# Tuning a nanobody against a GNAT acetyltransferase

The target is a GNAT family N-acetyltransferase from Streptomycetaceae: MDDVMTARLVLHPISPAEAERVVAGRPGDGDRWAPGYPAEGDVSGAGRLLRACTETGDPRPFGTYEIRLREDGCAVGGVDFLGPPDEDGVVAIGYSLVPSARGRGYASEALRALLHLARELGVSRLRGDADHGNAASQRVMAAAGMRLVAEDERVKYYEISWDGPDRQEDPSEDQPEGPSEGPSEGPSEGRPLSR

The starting binder is a nanobody: QVQLQESGGGLVQAGGSLRLSCAASGSISNFDLLGWYRQAPGKQRELVAHSVTPTLNFYADSVKGRFTISRDNAKNTVYLQMNSLKPEDTAVYYCNAQGGGRSIGPRVYWGQGTQVTVSS

Numbering runs sequentially along each chain, without an antibody scheme. Every structure and binding effect here, however plausible, was computed rather than measured.

At the start, the binder's CDR1 and CDR2 lay against a helical face of the target, including Val23, Arg48, Leu50 and Arg51, while CDR3 reached the strands around target Asp129. Each trial changed the working design, meaning the best one so far.

## Trial 1: Val52Glu + Leu56His

In CDR2, Val52 packed against target Leu50 and Arg51, and Leu56 grazed Leu50 and Thr54. For this variant, the interface was predicted to bind far worse. No reliable pose emerged, so the contacts offered no explanation, though polar side chains may be poorly suited to the surface around Leu50. Both changes were dropped.

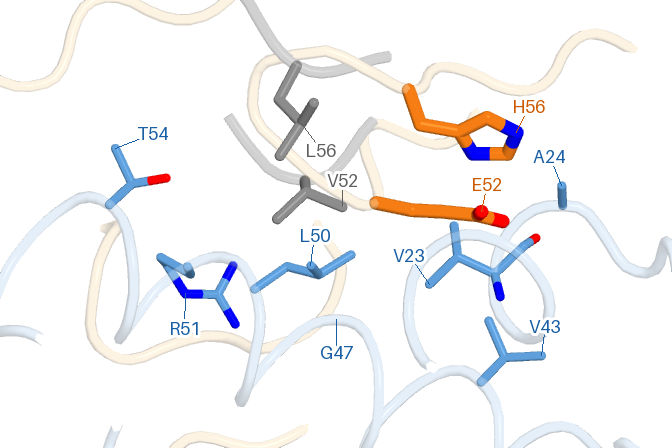
Val52Glu + Leu56His near target Leu50, Arg51 and Thr54, with old side chains gray, new ones orange and target residues blue. In every panel, a dashed line is a polar contact in that particular model; the text follows the consensus of the predictions, so the two can differ.

## Trial 2: Arg102Thr + Gly105Asp

In CDR3, Arg102 hydrogen-bonded to the backbone of target Val90, and Gly105 used its own backbone to bond to Asp129. In the modelled complex, the variant bound about as favorably as the working design, and it was not kept. Thr102 bonded to the Asp129 backbone, and Asp105 to target Asp131 and Asn134. Repulsion between Asp105 and Asp131 may have offset these gains.

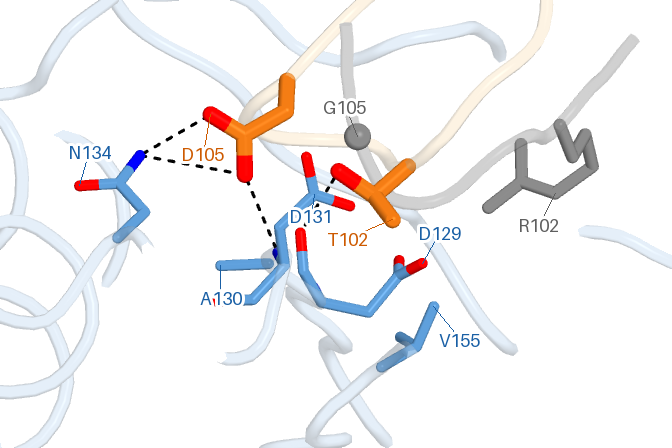
Arg102Thr + Gly105Asp near target Asp129, Asp131 and Asn134, with the old binder laid onto the new pose.

## Trial 3: Ser103His + Gly105Ser

Ser103 of CDR3 only brushed target Leu82, while Gly105 made its backbone bond to Asp129. Predicted affinity was higher, and this became the working design. His103 packed against and hydrogen-bonded to target Asp129, while Ser105 lightly touched Tyr95, Asn134 and Ser137. Between them, binder Ile104 gained a backbone-to-backbone bond with Asp129, suggesting that the loop sat better along the strand.

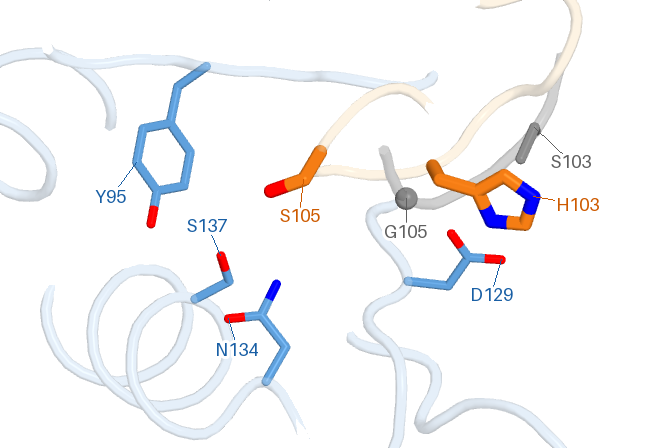
Ser103His + Gly105Ser near target Tyr95, Asp129, Asn134 and Ser137, with the old binder laid onto the new pose.

## Trial 4: Val52Ile + Phe58Trp

Val52 lay against target Gly47, Leu50 and Arg51, and Phe58, also in CDR2, against Glu20, Val23 and Leu50. The computed call was that binding fell sharply, and the pair was discarded. The pose shifted, leaving Trp58 on Ala24 alone and breaking hydrogen bonds from binder His50, His103 and Ile104. The extra bulk probably did not fit against the helices.

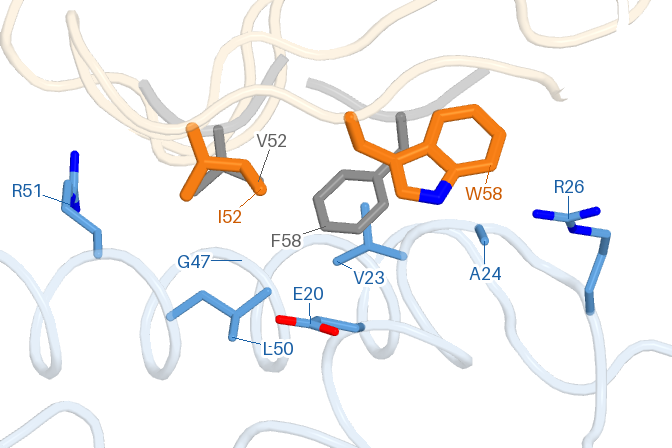
Val52Ile + Phe58Trp near target Glu20, Val23, Ala24, Leu50 and Arg51.

## Trial 5: Asp32Glu + Gln98Pro

Asp32 of CDR1 formed a salt bridge with target Arg48, and Gln98 of CDR3 skimmed Glu40, Val43 and Ser44. With these changes, the binder was expected to bind less tightly, so neither stayed. Glu32 kept the bridge and Pro98 packed on Ser44, leaving no obvious cause in the contacts. Proline may have constrained the loop unfavorably.

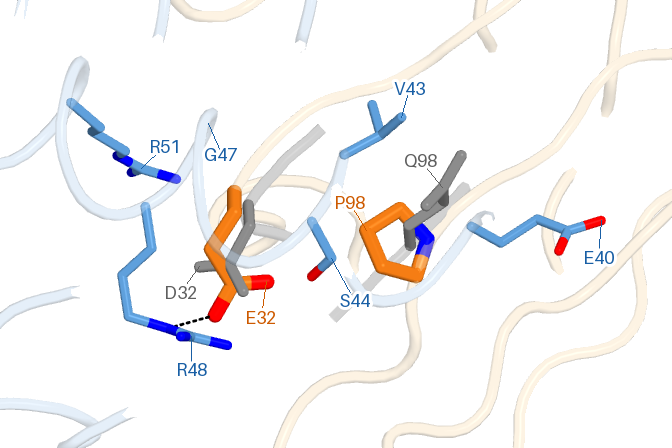
Asp32Glu + Gln98Pro near target Glu40, Val43, Ser44 and Arg48.

## Trial 6: Asn30Gln + Asp32Asn

In CDR1, Asn30 had only slight contact with target Arg51, while Asp32 paired with Arg48. The modelled interface bound worse, and the working design stood. Gln30 remained peripheral, and Asn32 still packed on Arg48 but could not form a salt bridge. Losing that charge pair was the likeliest cost.

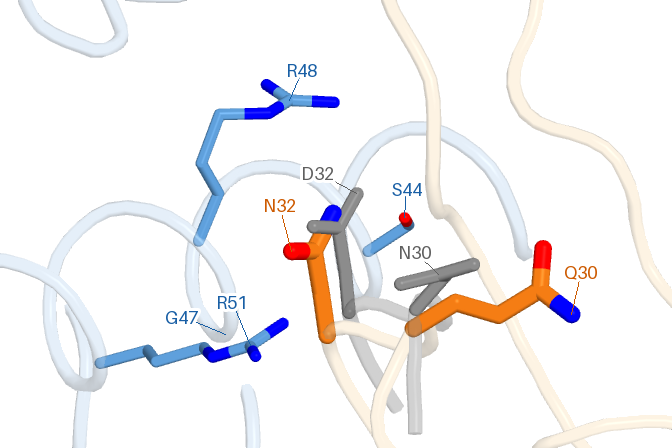
Asn30Gln + Asp32Asn near target Arg48 and Arg51.

## Trial 7: Gln98Leu + Gly100Trp

Both CDR3 positions made only glancing contact, Gln98 with target Glu40, Val43 and Ser44, and Gly100 with Arg48. In the computed complex, the variant bound more favorably, and both changes were carried forward.

Leu98 packed on target Glu40 and Val43. Trp100 hydrogen-bonded to the Gly41 backbone and lay against Gly41, Ser44, Leu82, Gly94 and Tyr95, spanning helix and strand. Target glycines leave room for a broad ring, and filling that space plausibly outweighed the loss of the His103 bond to Asp129.

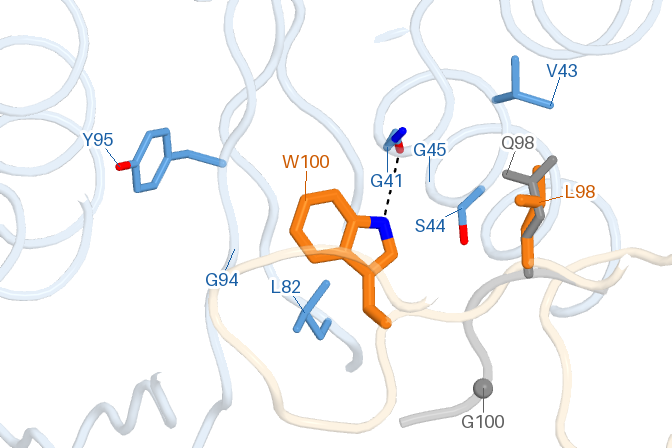
Gln98Leu + Gly100Trp near target Gly41, Val43, Leu82, Gly94 and Tyr95, with the old binder laid onto the new pose.

## Trial 8: Asn30Asp + Asp32Gln + Trp100Lys

Asn30 grazed target Arg51, Asp32 held Arg48 and now also bonded to Ser44, and Trp100 filled the space between Gly41 and Tyr95. Predicted affinity was much lower, and the set was rejected. Asp30 made no steady contact, Gln32 lacked the salt bridge, and Lys100 gave up the ring's packing while placing a positive charge near target Arg51. Either of the last two changes could have dominated.

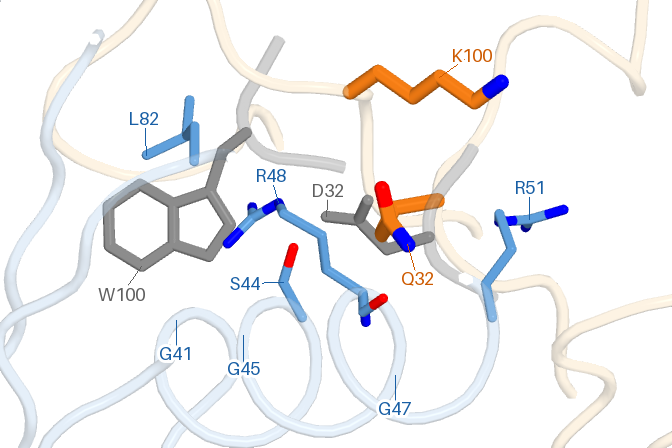
Asp32Gln + Trp100Lys near target Gly41, Ser44, Arg48, Arg51 and Leu82.

## Trial 9: Asp32Glu + Leu33Tyr + Phe58Thr

Asp32 engaged target Ser44 and Arg48, its neighbor Leu33 touched Val23, Val43 and Gly47, and Phe58 covered Glu20, Val23, Ala24 and Leu50. The prediction was for a steep drop in binding, so none was retained.

Glu32 bridged to both target Arg48 and Arg51, but the pose shifted. Tyr33 moved onto Glu40 and Val43, Thr58 reached only Ala24, and binder Ser29 and Phe31 lost their backbone bonds to Arg51. An extra salt bridge apparently could not make up for a disturbed fit.

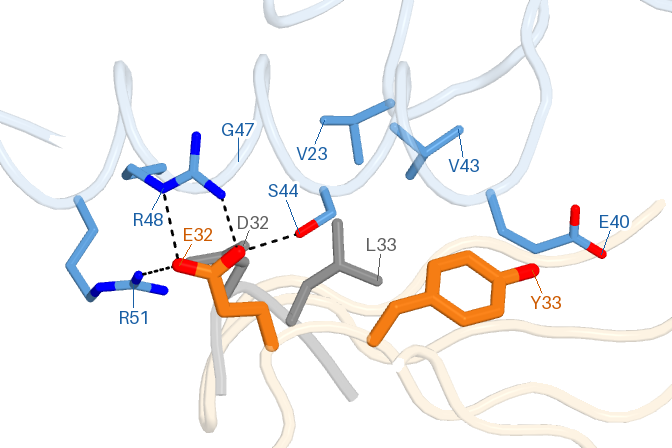
Asp32Glu + Leu33Tyr near target Val23, Glu40, Val43, Arg48 and Arg51.

## Trial 10: Val52Tyr + Leu56Phe + Ile104Val

Val52 sat on target Gly47, Leu50 and Arg51, with Leu56 at the fringe of Leu50 and Thr54. Ile104 packed broadly, from Ile93 and Tyr95 to Ala130, Ser137 and Met141. The changed binder was expected to bind far less tightly and was set aside.

Val104 kept the backbone bonds to target Tyr95 and Asp129 but packed only on Tyr95 and Met141. Tyr52 lay on Val23 and Gly47, Phe56 took over Leu50 and Arg51, and binder Asp32 lost its bond to Ser44. Crowding in CDR2 and an underfilled pocket at 104 may both have contributed.

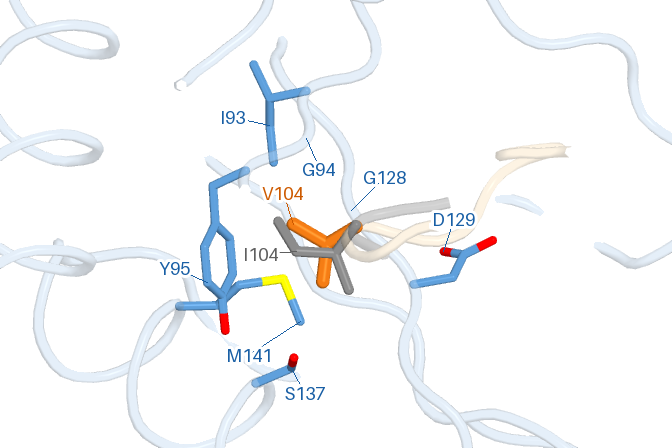
Ile104Val near target Ile93, Tyr95, Asp129, Ser137 and Met141.

## Trial 11: Phe58Tyr + Leu98Asp

Phe58 covered the target patch around Val23, and Leu98 rested on Glu40 and Val43. The interface was computed to bind far worse, and the pair was dropped. Tyr58 kept most of its packing, losing Ala24. Asp98 traded its neighbors for Ser44, bonding to it while binder Asp32 ceased to. An acid probably suited the surface of Glu40 and Val43 poorly, though the tyrosine may share the blame.

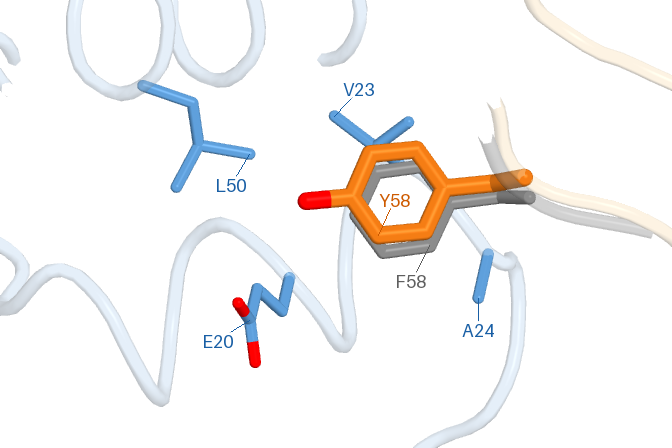
Phe58Tyr near target Glu20, Val23, Ala24 and Leu50.

## Trial 12: Arg102Gly + His103Ser

Arg102 packed on target Ala92, and His103 loosely touched residues including Asp129 and Val155. In the modelled complex, the variant bound less favorably, so it was not adopted. Gly102 made only faint contacts, and Ser103 bonded to the Asp129 backbone. Binder Trp100 swapped its Gly41 bond for one to Ser44, and Ile104 left Ser137, hinting that the smaller residues unsettled the loop.

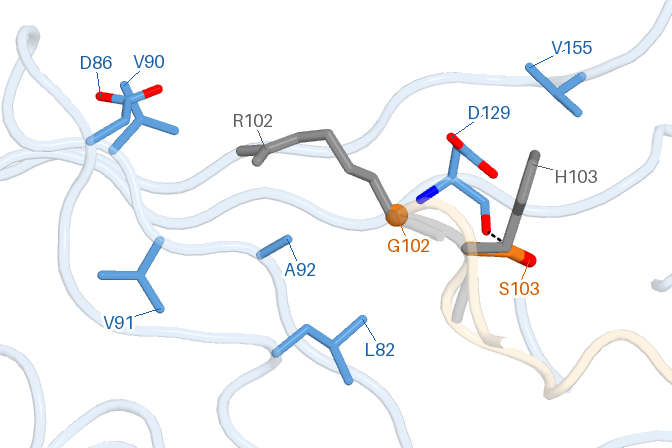
Arg102Gly + His103Ser near target Leu82, Ala92, Asp129 and Val155.

## Trial 13: Asn30Asp + Leu33Val + His103Arg

Asn30 brushed target Arg51, Leu33 packed on Val23, Val43 and Gly47, and His103 sat loosely near Asp129. Predicted affinity rose, and all three changes entered the working design.

Asp30 had no steady contact, and Val33 kept only Val43. Arg103 packed on target Asp129 and Val155 and formed a salt bridge with Asp131, replacing one from binder Arg107. A long, positive side chain suits this acidic strand and was a plausible source of the gain, although it was not tested alone.

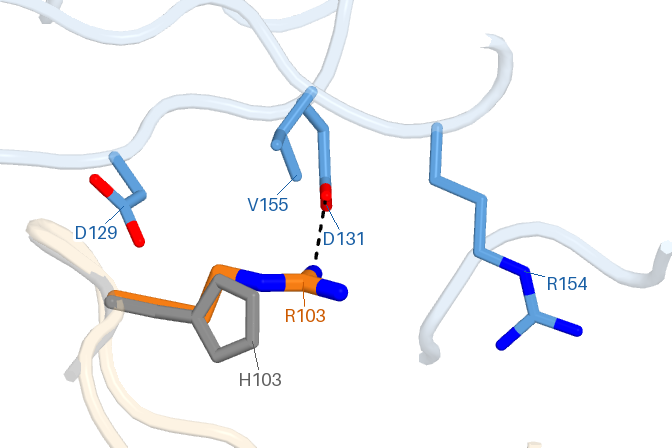
His103Arg near target Asp129, Asp131, Arg154 and Val155.

## Trial 14: Phe31Trp + Thr53Glu + Phe58Lys

Phe31 in CDR1 bonded to target Arg51 through its backbone, Thr53 in CDR2 packed on Arg51, and Phe58 covered its usual patch. The computed call was that binding went down, and the working design stood. Trp31 kept the backbone bond, while Glu53 bonded to target Thr54 but approached the like-charged Glu55. Lys58 gained a salt bridge with Glu20 and lost Leu50. Repulsion and reduced nonpolar packing likely outweighed the new bonds.

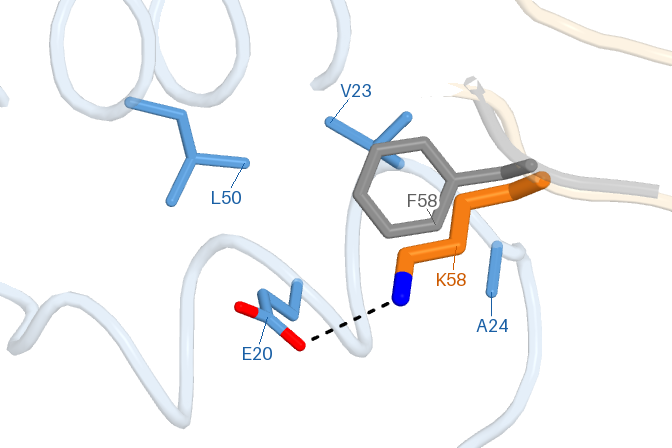
Phe58Lys near target Glu20, Val23, Ala24 and Leu50.

## Trial 15: Leu56Asp + Arg107Leu

Leu56 now packed on target Leu50, while Arg107 of CDR3 had no steady partner. With these changes, the binder was expected to bind about as tightly, and they were not kept. Asp56 only grazed Leu50, and Leu107 also lacked a partner, suggesting that both positions were peripheral.

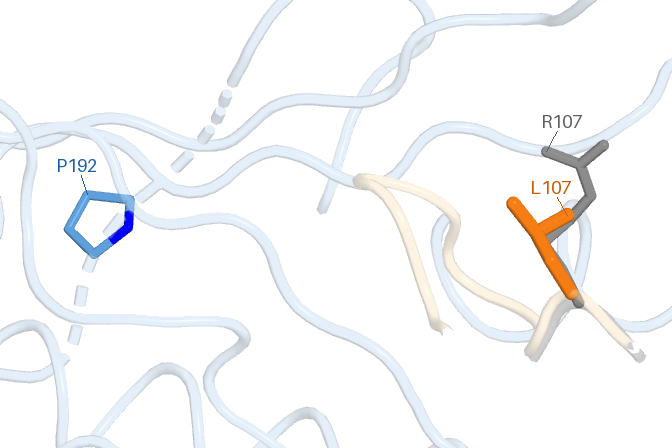
Arg107Leu, shown with target Pro192.

## What this target wants from a binder

The best design came from trial 13: QVQLQESGGGLVQAGGSLRLSCAASGSISDFDVLGWYRQAPGKQRELVAHSVTPTLNFYADSVKGRFTISRDNAKNTVYLQMNSLKPEDTAVYYCNALGWGRRISPRVYWGQGTQVTVSS

It carried Asn30Asp, Leu33Val, Gln98Leu, Gly100Trp, Ser103Arg and Gly105Ser. It was predicted to bind far better than the start, with a confidently modelled interface.

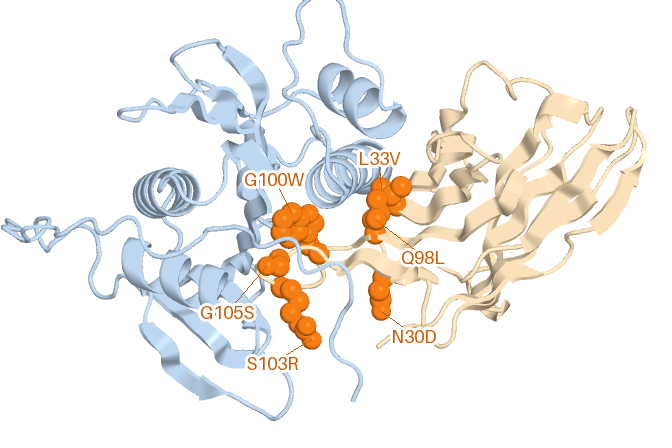
The final complex, with the target pale blue, the binder pale orange and side chains that differ from the start as orange spheres.

Because changes came in groups, the preferences at single positions are inferences. In CDR3, the predictions favored nonpolar Leu98 against target Val43, a broad Trp100 ring between Gly41 and Tyr95, and positive Arg103 beside Asp129 and Asp131. They also favored Ile104, filling the pocket toward target Met141 and pairing its backbone with Tyr95 and Asp129. Small, polar Ser105 bonded to Asn134 and Ser137 in the final model.

On the helical face, the predictions favored a short acid, Asp32, for target Ser44 and Arg48, compact aliphatic residues at 33 and 52, and Phe58 over Val23 and Leu50. Every variant that replaced Asp32, Val52 or Phe58 fared worse, even when it added a salt bridge. The predictions argued against extra bulk at 52, charge at 98 or 100, shrinking 102 to 104, and placing like charges side by side.